The target is the large ribosomal subunit protein eL30 from Methanosphaera stadtmanae, and the binder is an antibody Fv. Every structure and outcome here is computed, and none is measured.

Target sequence: MDIERGIRVAVDTGKVILGSNKAIQAIKLGNGELAIMAENTPKNVKADIEAYSKLSEMPVYTFEGSSVELGSICGKPFTVSVLIIQEPGDSNILEIKE

Starting design: VH: QVQLQESGPGLVKPSETLSLTCTVSGFSISGSQLHWVRQAPGKGLEWLGVIWVGEGTLYNTPFTSRLTISVDTSKNQFSLKLSSVTAADTAVYYCARLSGGYFDHWGQGTLVTVSS VL: EIVLTQSPDFQSVTPKEKVTITCRASQSVFKLLHWYQQKPDQSPKLLIKHADDLESGIPSRFSGSGSGTDFTLTINSLEAEDAATYYCQQDLSWRVTFGQGTKLEIK

Backbone model:
Amino acid sequence: MDIERGIRVAVDTGKVILGSNKAIQAIKLGNGELAIMAENTPKNVKADIEAYSKLSEMPVYTFEGSSVELGSICGKPFTVSVLIIQEPGDSNILEIKE
Amino acid sequence: QVQLQESGPGLVKPSETLSLTCTVSGFSISGSQLHWVRQAPGKGLEWLGVIWVGEGTLYNTPFTSRLTISVDTSKNQFSLKLSSVTAADTAVYYCARLSGGYFDHWGQGTLVTVSS
Amino acid sequence: EIVLTQSPDFQSVTPKEKVTITCRASQSVFKLLHWYQQKPDQSPKLLIKHADDLESGIPSRFSGSGSGTDFTLTINSLEAEDAATYYCQQDLSWRVTFGQGTKLEIK
């Protein structure tokens, strides 16, 4: 399954948190199944994501693309550096945890 | 059950403003991604612009100076205004909803002719 | 802007033949590429979403394939009712573009 189609289907049919501030809060609380971050995510945000995801044991996948591309894939008019999959909906996006 | 329907004048004089309304039923316009697409007679589909209701608008580059897309959430309607029209703006105009990256619902289209 | 280039622009086809239409994107659109059929005086009709996902109610003779920049719409056994114009479409970089269209006519 393509990661990009999986992300778009999850956004449109599941429950997905968009944006680094909301994502970090969700990771701290263990609210979600998978974090996905763009490769150009700022270093301080990456550090926070990695630290909190280690504590909450939430898997993190680095999307091979920019936050502009990730936002575009999500069908949103803004950039997305980090997103959290809470429910995959009709997607099989959670299979990338391997 | 989901329906979009275009309405407005079918004839517009050159240099005037083309104005259309899309009335939506079967879903709430709030939080939706709504587009205008046109098709000149015998030609292909041309994207005009989008409104992410509650987020913003974006217009296709050739139209940035002439196009306005707006929404009235209380009436479940969104609108198109295209100023300074010429014969080149004669087309069938469609409103459409985009979800999942594709247009899942289209209006029937309305022909607008620009003529003296 | 992401340009979608279809091939061929026009094809005269015989019923029951296999027909292939291509769409090439100027940069990767991943699998977020969609196909529409349009008959005269009608709105476009969604055929295939996300490159290869057949829309509900569309006959199984239609199929799609591809990823990245190169995409194909296939009609395995053409029927007379398939005479129409076909468009590919993408929505990345917050801007929608369509291919120029491929018109199929019955021989």

The site joins a charged, mostly helical stretch (D2, E4, R5, R8, D12) to a second helix (S72, I73) and its following loop (G75, K76, P77). Binder residues are marked heavy or light, and unmarked residues are the target's. Numbering is sequential along each chain.

## Mutant 1

The swaps are S to R at heavy position 99, which grazes D12, and S to G at light 93, whose backbone hydrogen-bonds to S72. Together they yield a slightly tighter predicted binder, now the running best. Heavy R99 hydrogen-bonds to the D12 backbone, a possible source of the gain, while light G93 keeps the S72 bond.

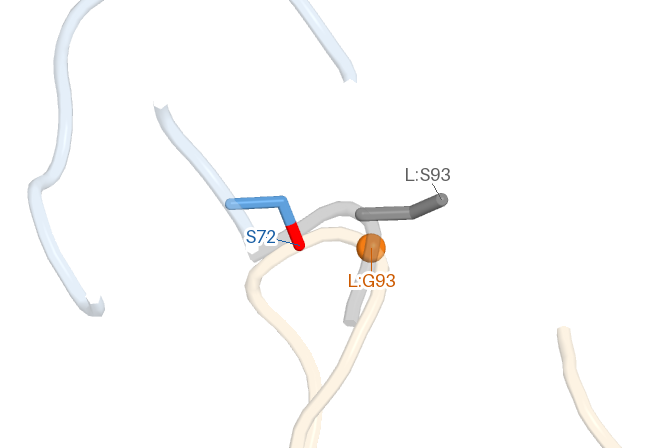
Light S to G at 93 near S72, with the old side chain gray, the new orange and the target blue. Throughout, dashed lines are the polar contacts of just the one model drawn; the text goes by what most predictions agree on, which may be fewer bonds.

## Mutant 2

The light chain takes K to D at 31, against D2 and R5, with D to W at 52 and D to E at 91, salt-bridge partners of R5 and R8 respectively. Binding is expected to weaken sharply. No reliable pose emerges, so disrupted arginine pairing is only a guess.

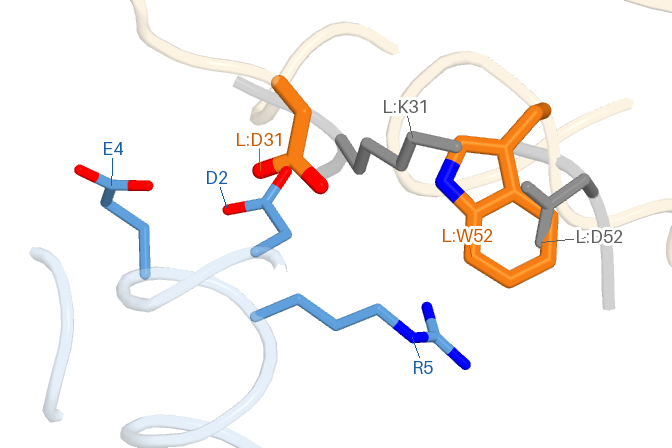
Light K to D at 31 and D to W at 52, with D2, E4 and R5.

## Mutant 3

F to K at light 30 replaces a ring against E4 and I73, and K to R at light 31 alters the neighbour of D2 and R5. The pair renders the modelled binder less sticky. Salt bridges form to E69 and D2, but may not repay the one lost between light D52 and R5.

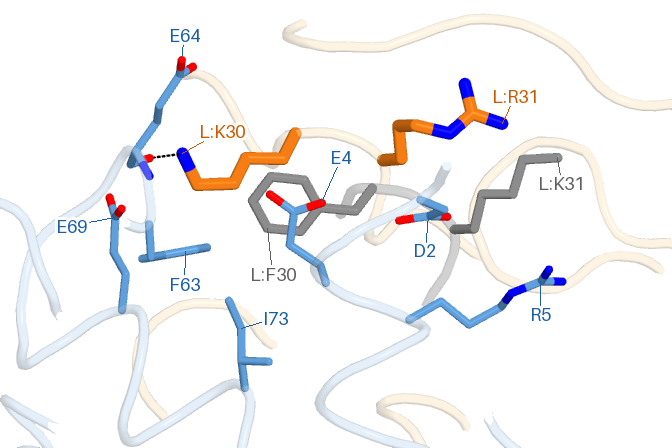
Light F to K at 30 and K to R at 31, with D2, E4 and E69.

## Mutant 4

This mutant combines R to E at heavy 99 (bonded to D12), L to F at light 32 (against R5 and R8) and G to N at light 93 (bonded to S72). Next to the running best, it is predicted to bind worse. Light F32 adds packing against E4 and I73, but heavy E99 loses the hydrogen bond and may repel D12.

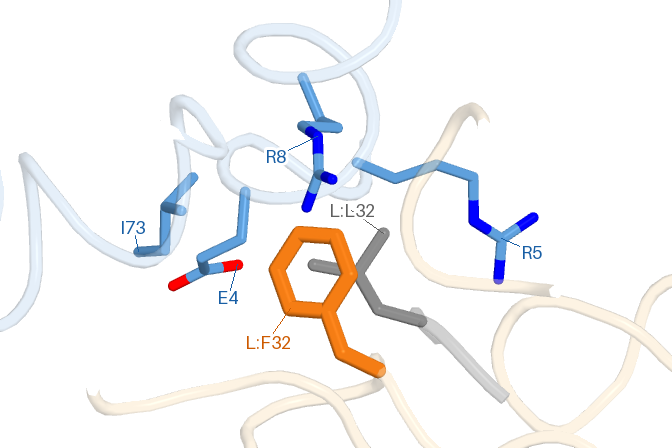
Light L to F at 32, with E4, R5, R8 and I73.

## Mutant 5

Q to A at heavy 33 replaces a partner of the G75 backbone, and G to F at heavy 100 enlarges a residue skimming R8 and D12. The predicted binder is about equivalent, and the running best stays. Heavy F100 lies against V9, D12 and T13, perhaps offsetting the bond that heavy A33 gives up.

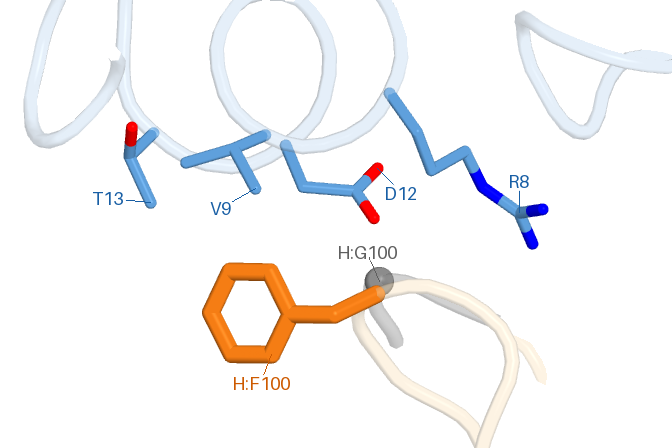
Heavy G to F at 100, with V9, D12 and T13.

## Mutant 6

The swaps are W to S at heavy 52 (touching G75 and P77), G to N at heavy 100 (near R8 and D12) and F to N at light 30 (against E4 and I73). Computed binding weakens greatly. Heavy N100 bonds to D12 and light N30 retains E4, but heavy S52 loses touch, suggesting that the ring against P77 matters.

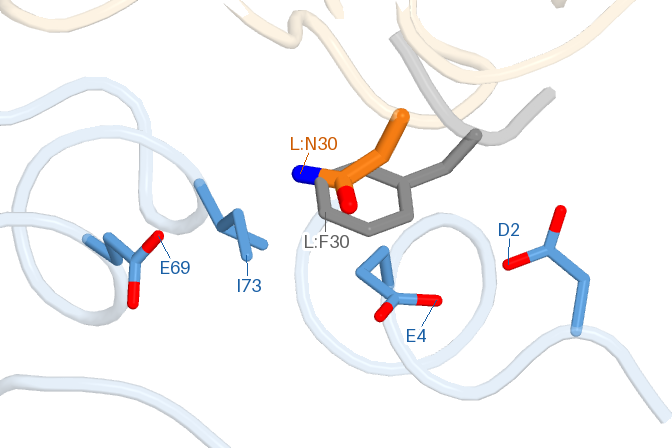
Light F to N at 30, with E4 and I73.

## Mutant 7

R to H at heavy 99 joins D to Y at light 52 and L to Y at light 92, replacing partners of D12, R5 and I73 respectively. These render the binder far less sticky in the prediction. Its placement is too uncertain to read contacts, though an acid facing R5 is again removed.

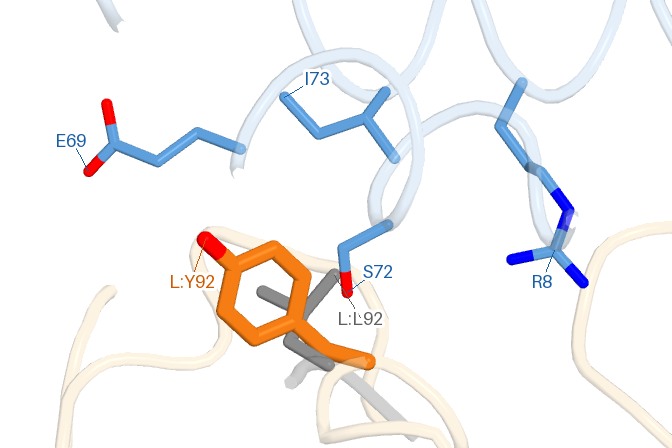
Light L to Y at 92, with R8, S72 and I73.

## Mutant 8

Q to L at heavy 33 (bonded to G75) accompanies K to S at light 31 (against D2 and R5) and L to I at light 32 (against R5 and R8). The variant is expected to bind worse than the running best. Light S31 bonds to D2 and light I32 meets I73, but the heavy chain loses contacts with G75 and P77, a plausible cost.

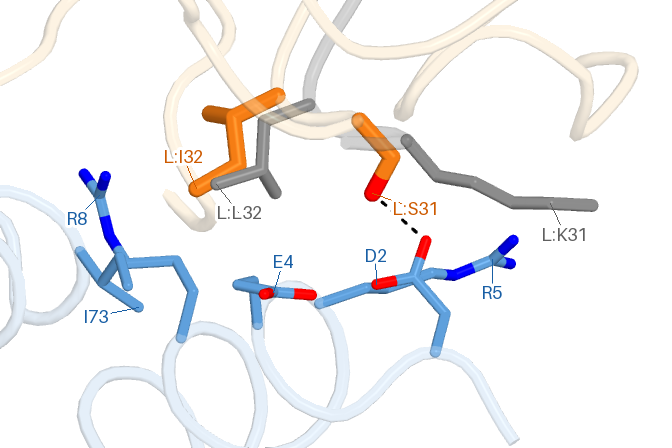
Light L to I at 32 and K to S at 31, with D2, R5 and I73.

## Mutant 9

The swaps are G to W at heavy 101, which brushes R8, and F to K at light 30, against E4 and I73. They yield a far looser predicted binder. With no dependable pose, contacts cannot explain the drop.

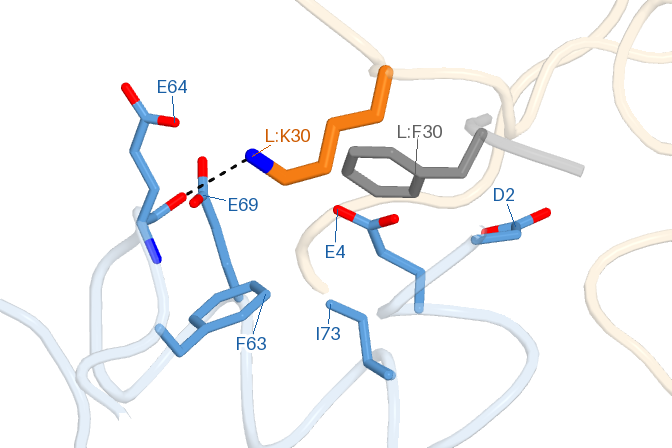
Light F to K at 30, with E4, E69 and I73.

## Mutant 10

The light chain takes K to S at 31 (against D2 and R5), L to F at 32 (against R5 and R8) and W to G at 94 (across V68, G71, S72 and K76 to F78). Binding is expected to strengthen greatly, and this becomes the running best.

Light S31 hydrogen-bonds to D2, and light F32 spans E4, R5, R8 and I73. Light G93 pairs backbone to backbone with S72, and heavy E55 forms a salt bridge with K76. Removing the tryptophan may let its loop settle, while serine may relieve repulsion from R5, but no swap is isolated.

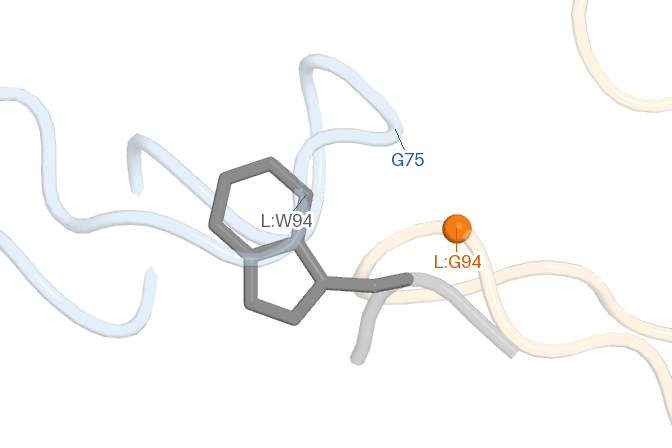
Light W to G at 94 near G75, with the old binder laid onto the new pose.

## Mutant 11

H to D at light 50 and G to Q at light 93 replace residues whose backbones bond to R5 and S72 respectively. They leave the modelled binder less sticky. Light D50 gains a salt bridge to R5 as light D52 loses its own. Light Q93 still bonds to S72, though no longer backbone to backbone, so glycine may fit this loop better.

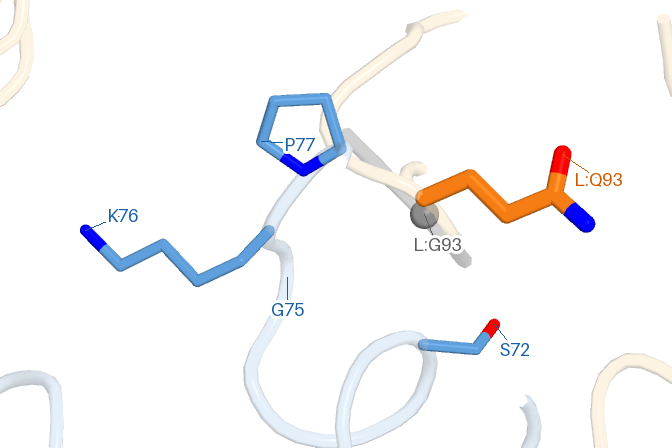
Light G to Q at 93, with S72, G75 and K76.

## Mutant 12

W to D at heavy 52, which rests on P77, comes with S to W at light 31, which bonds to D2. Beside the running best, predicted binding is far worse. Heavy D52 pairs with K76 and light W31 lies against D2 and E4, apparently poor compensation for packing lost at P77 and I73.

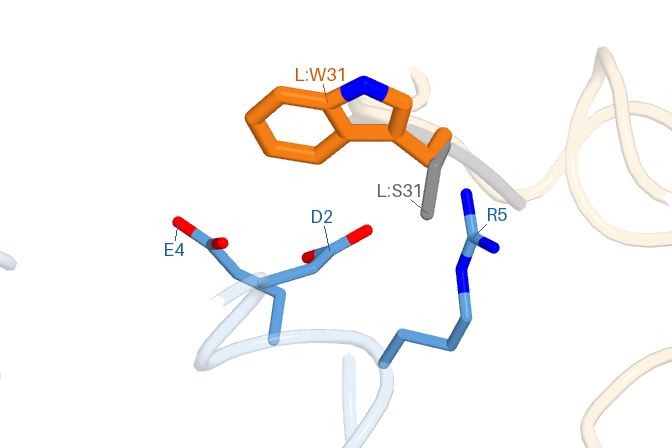
Light S to W at 31, with D2, E4 and R5.

## Mutant 13

The swaps are G to S at heavy 100 (bonded to D12), F to N at light 32 (across E4, R5, R8 and I73) and H to D at light 50 (against R5). They yield a slightly looser computed binder. Heavy S100 keeps its bond while light N32 disengages. Salt bridges from light D50 and light D53 to R5 may cushion the loss.

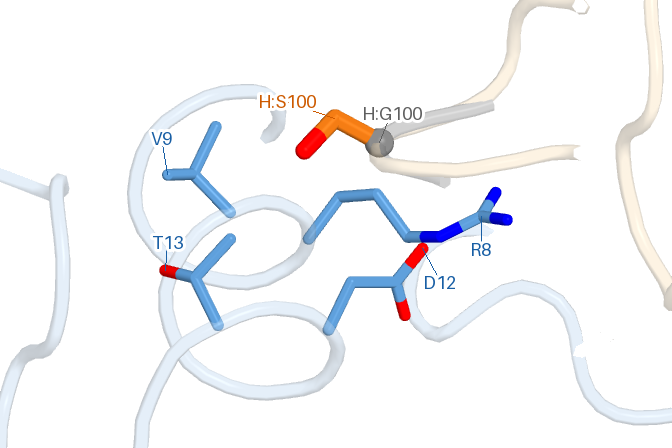
Heavy G to S at 100, with R8, D12 and T13.

## Mutant 14

F to N at light 30 replaces the ring against E4 and I73, and H to W at light 50 enlarges the one against R5. Predicted binding strengthens slightly, making this the running best. Light N30 only grazes its neighbours, light W50 rests on R5, and light D53 takes over the R5 salt bridge from light D52. The contacts leave the gain's source unclear.

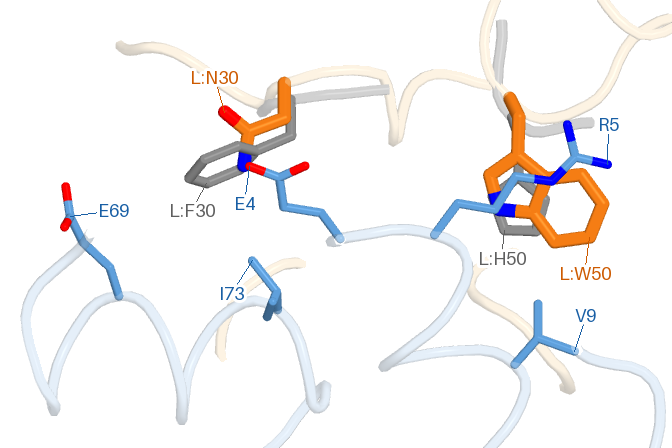
Light H to W at 50 and F to N at 30, with E4, R5 and I73.

## Mutant 15

The heavy chain takes W to L at 52, against P77, and R to N at 99, now against T13. The pair makes the modelled binder far less sticky. Both new residues merely skim the target, suggesting that even a hydrophobic leucine cannot replace a flat ring on proline.

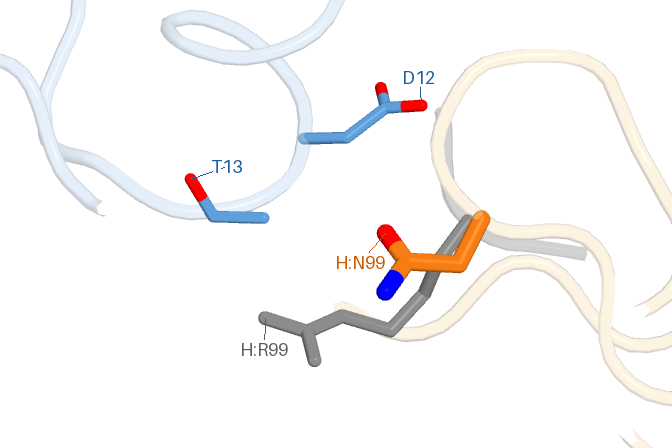
Heavy R to N at 99, with D12 and T13.

## Mutant 16

N to F at light 30 (grazing E4 and I73) and F to L at light 32 (against E4, R8 and I73) restore starting residues. The variant is predicted to bind about as well as the running best, which stays. Light F30 covers E4, E69 and I73 while light L32 keeps only I73, so the packing changes may cancel.

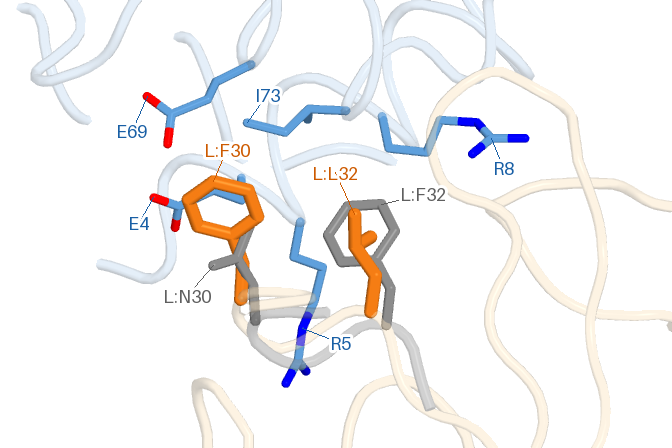
Light F to L at 32 and N to F at 30, with E4, R8, E69 and I73.

## Mutant 17

The swaps are W to N at heavy 52 (on P77), L to W at heavy 98 (near R8 and D12) and G to Y at light 93 (bonded to S72). They yield a much looser predicted binder. Heavy W98 bonds to D12, but heavy N52 disengages and light Y93 touches S72 without bonding, losses that probably outweigh the gain.

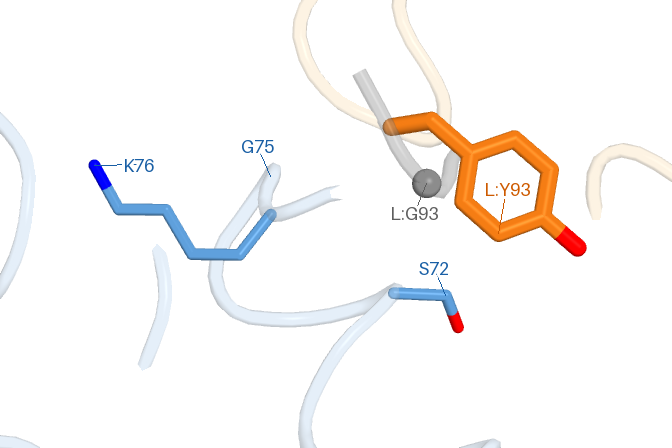
Light G to Y at 93, with S72, G75 and K76.

## Mutant 18

L to I at heavy 98, which brushes R8 and D12, accompanies W to H at light 50, against R5. Binding is expected to stay about the same, and the running best stands. Heavy I98 remains peripheral and light H50 holds R5, suggesting that either ring serves.

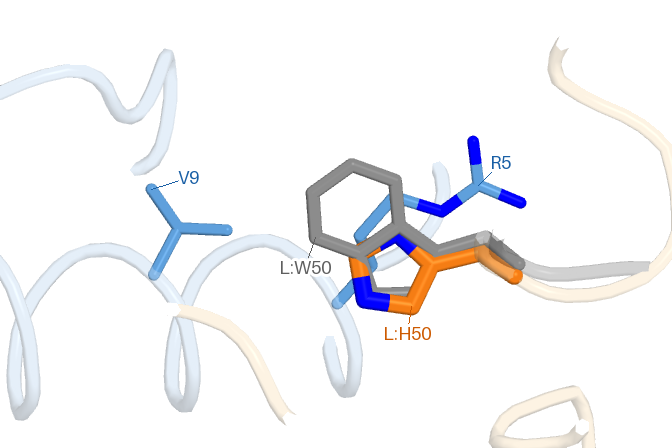
Light W to H at 50, with R5 and V9.

## What the predictions favor

Mutant 14 is the overall best, with a confidently modelled interface and far better predicted binding than the start. It carries S to R at heavy 99 and, on the light chain, F to N at 30, K to S at 31, L to F at 32, H to W at 50, S to G at 93 and W to G at 94.

Final design: VH: QVQLQESGPGLVKPSETLSLTCTVSGFSISGSQLHWVRQAPGKGLEWLGVIWVGEGTLYNTPFTSRLTISVDTSKNQFSLKLSSVTAADTAVYYCARLRGGYFDHWGQGTLVTVSS VL: EIVLTQSPDFQSVTPKEKVTITCRASQSVNSFLHWYQQKPDQSPKLLIKWADDLESGIPSRFSGSGSGTDFTLTINSLEAEDAATYYCQQDLGGRVTFGQGTKLEIK

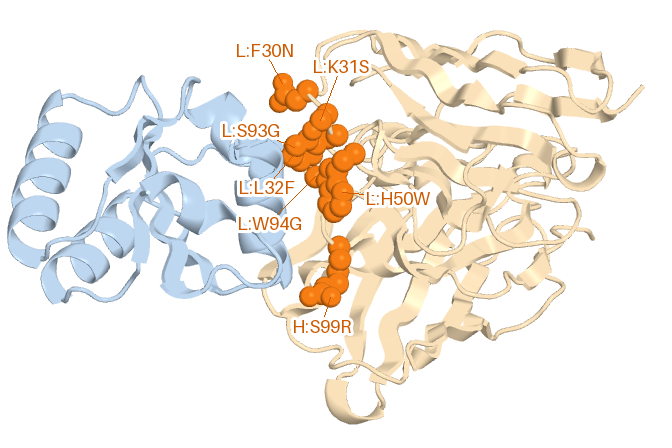
The final complex, with the target pale blue, the binder pale orange and side chains that differ from the start as orange spheres.

Because the swaps come in groups, each preference is an inference. Along the charged helix, the predictions favor acids facing the arginines: light D91 for R8, and light D52 or light D53 for R5. They also favor a ring at light 50 against R5, a phenylalanine at light 30 or 32 over E4 and I73, and a small polar residue at light 31 for D2. Heavy R99 and the heavy G100 backbone hold T13 and D12.

Across the site, they favor tryptophan at heavy 52 on P77, supported by heavy L58, with heavy E55 pairing with K76. Light L92 covers I73, and glycines at light 93 and 94 appear to let the backbone approach S72.

The predictions disfavor replacing heavy W52, trading light D52 for an aromatic, enlarging light G93, and placing lysine at light 30 or aspartate at light 50. A new salt bridge is no assurance of better predicted binding when packing or another bridge is lost.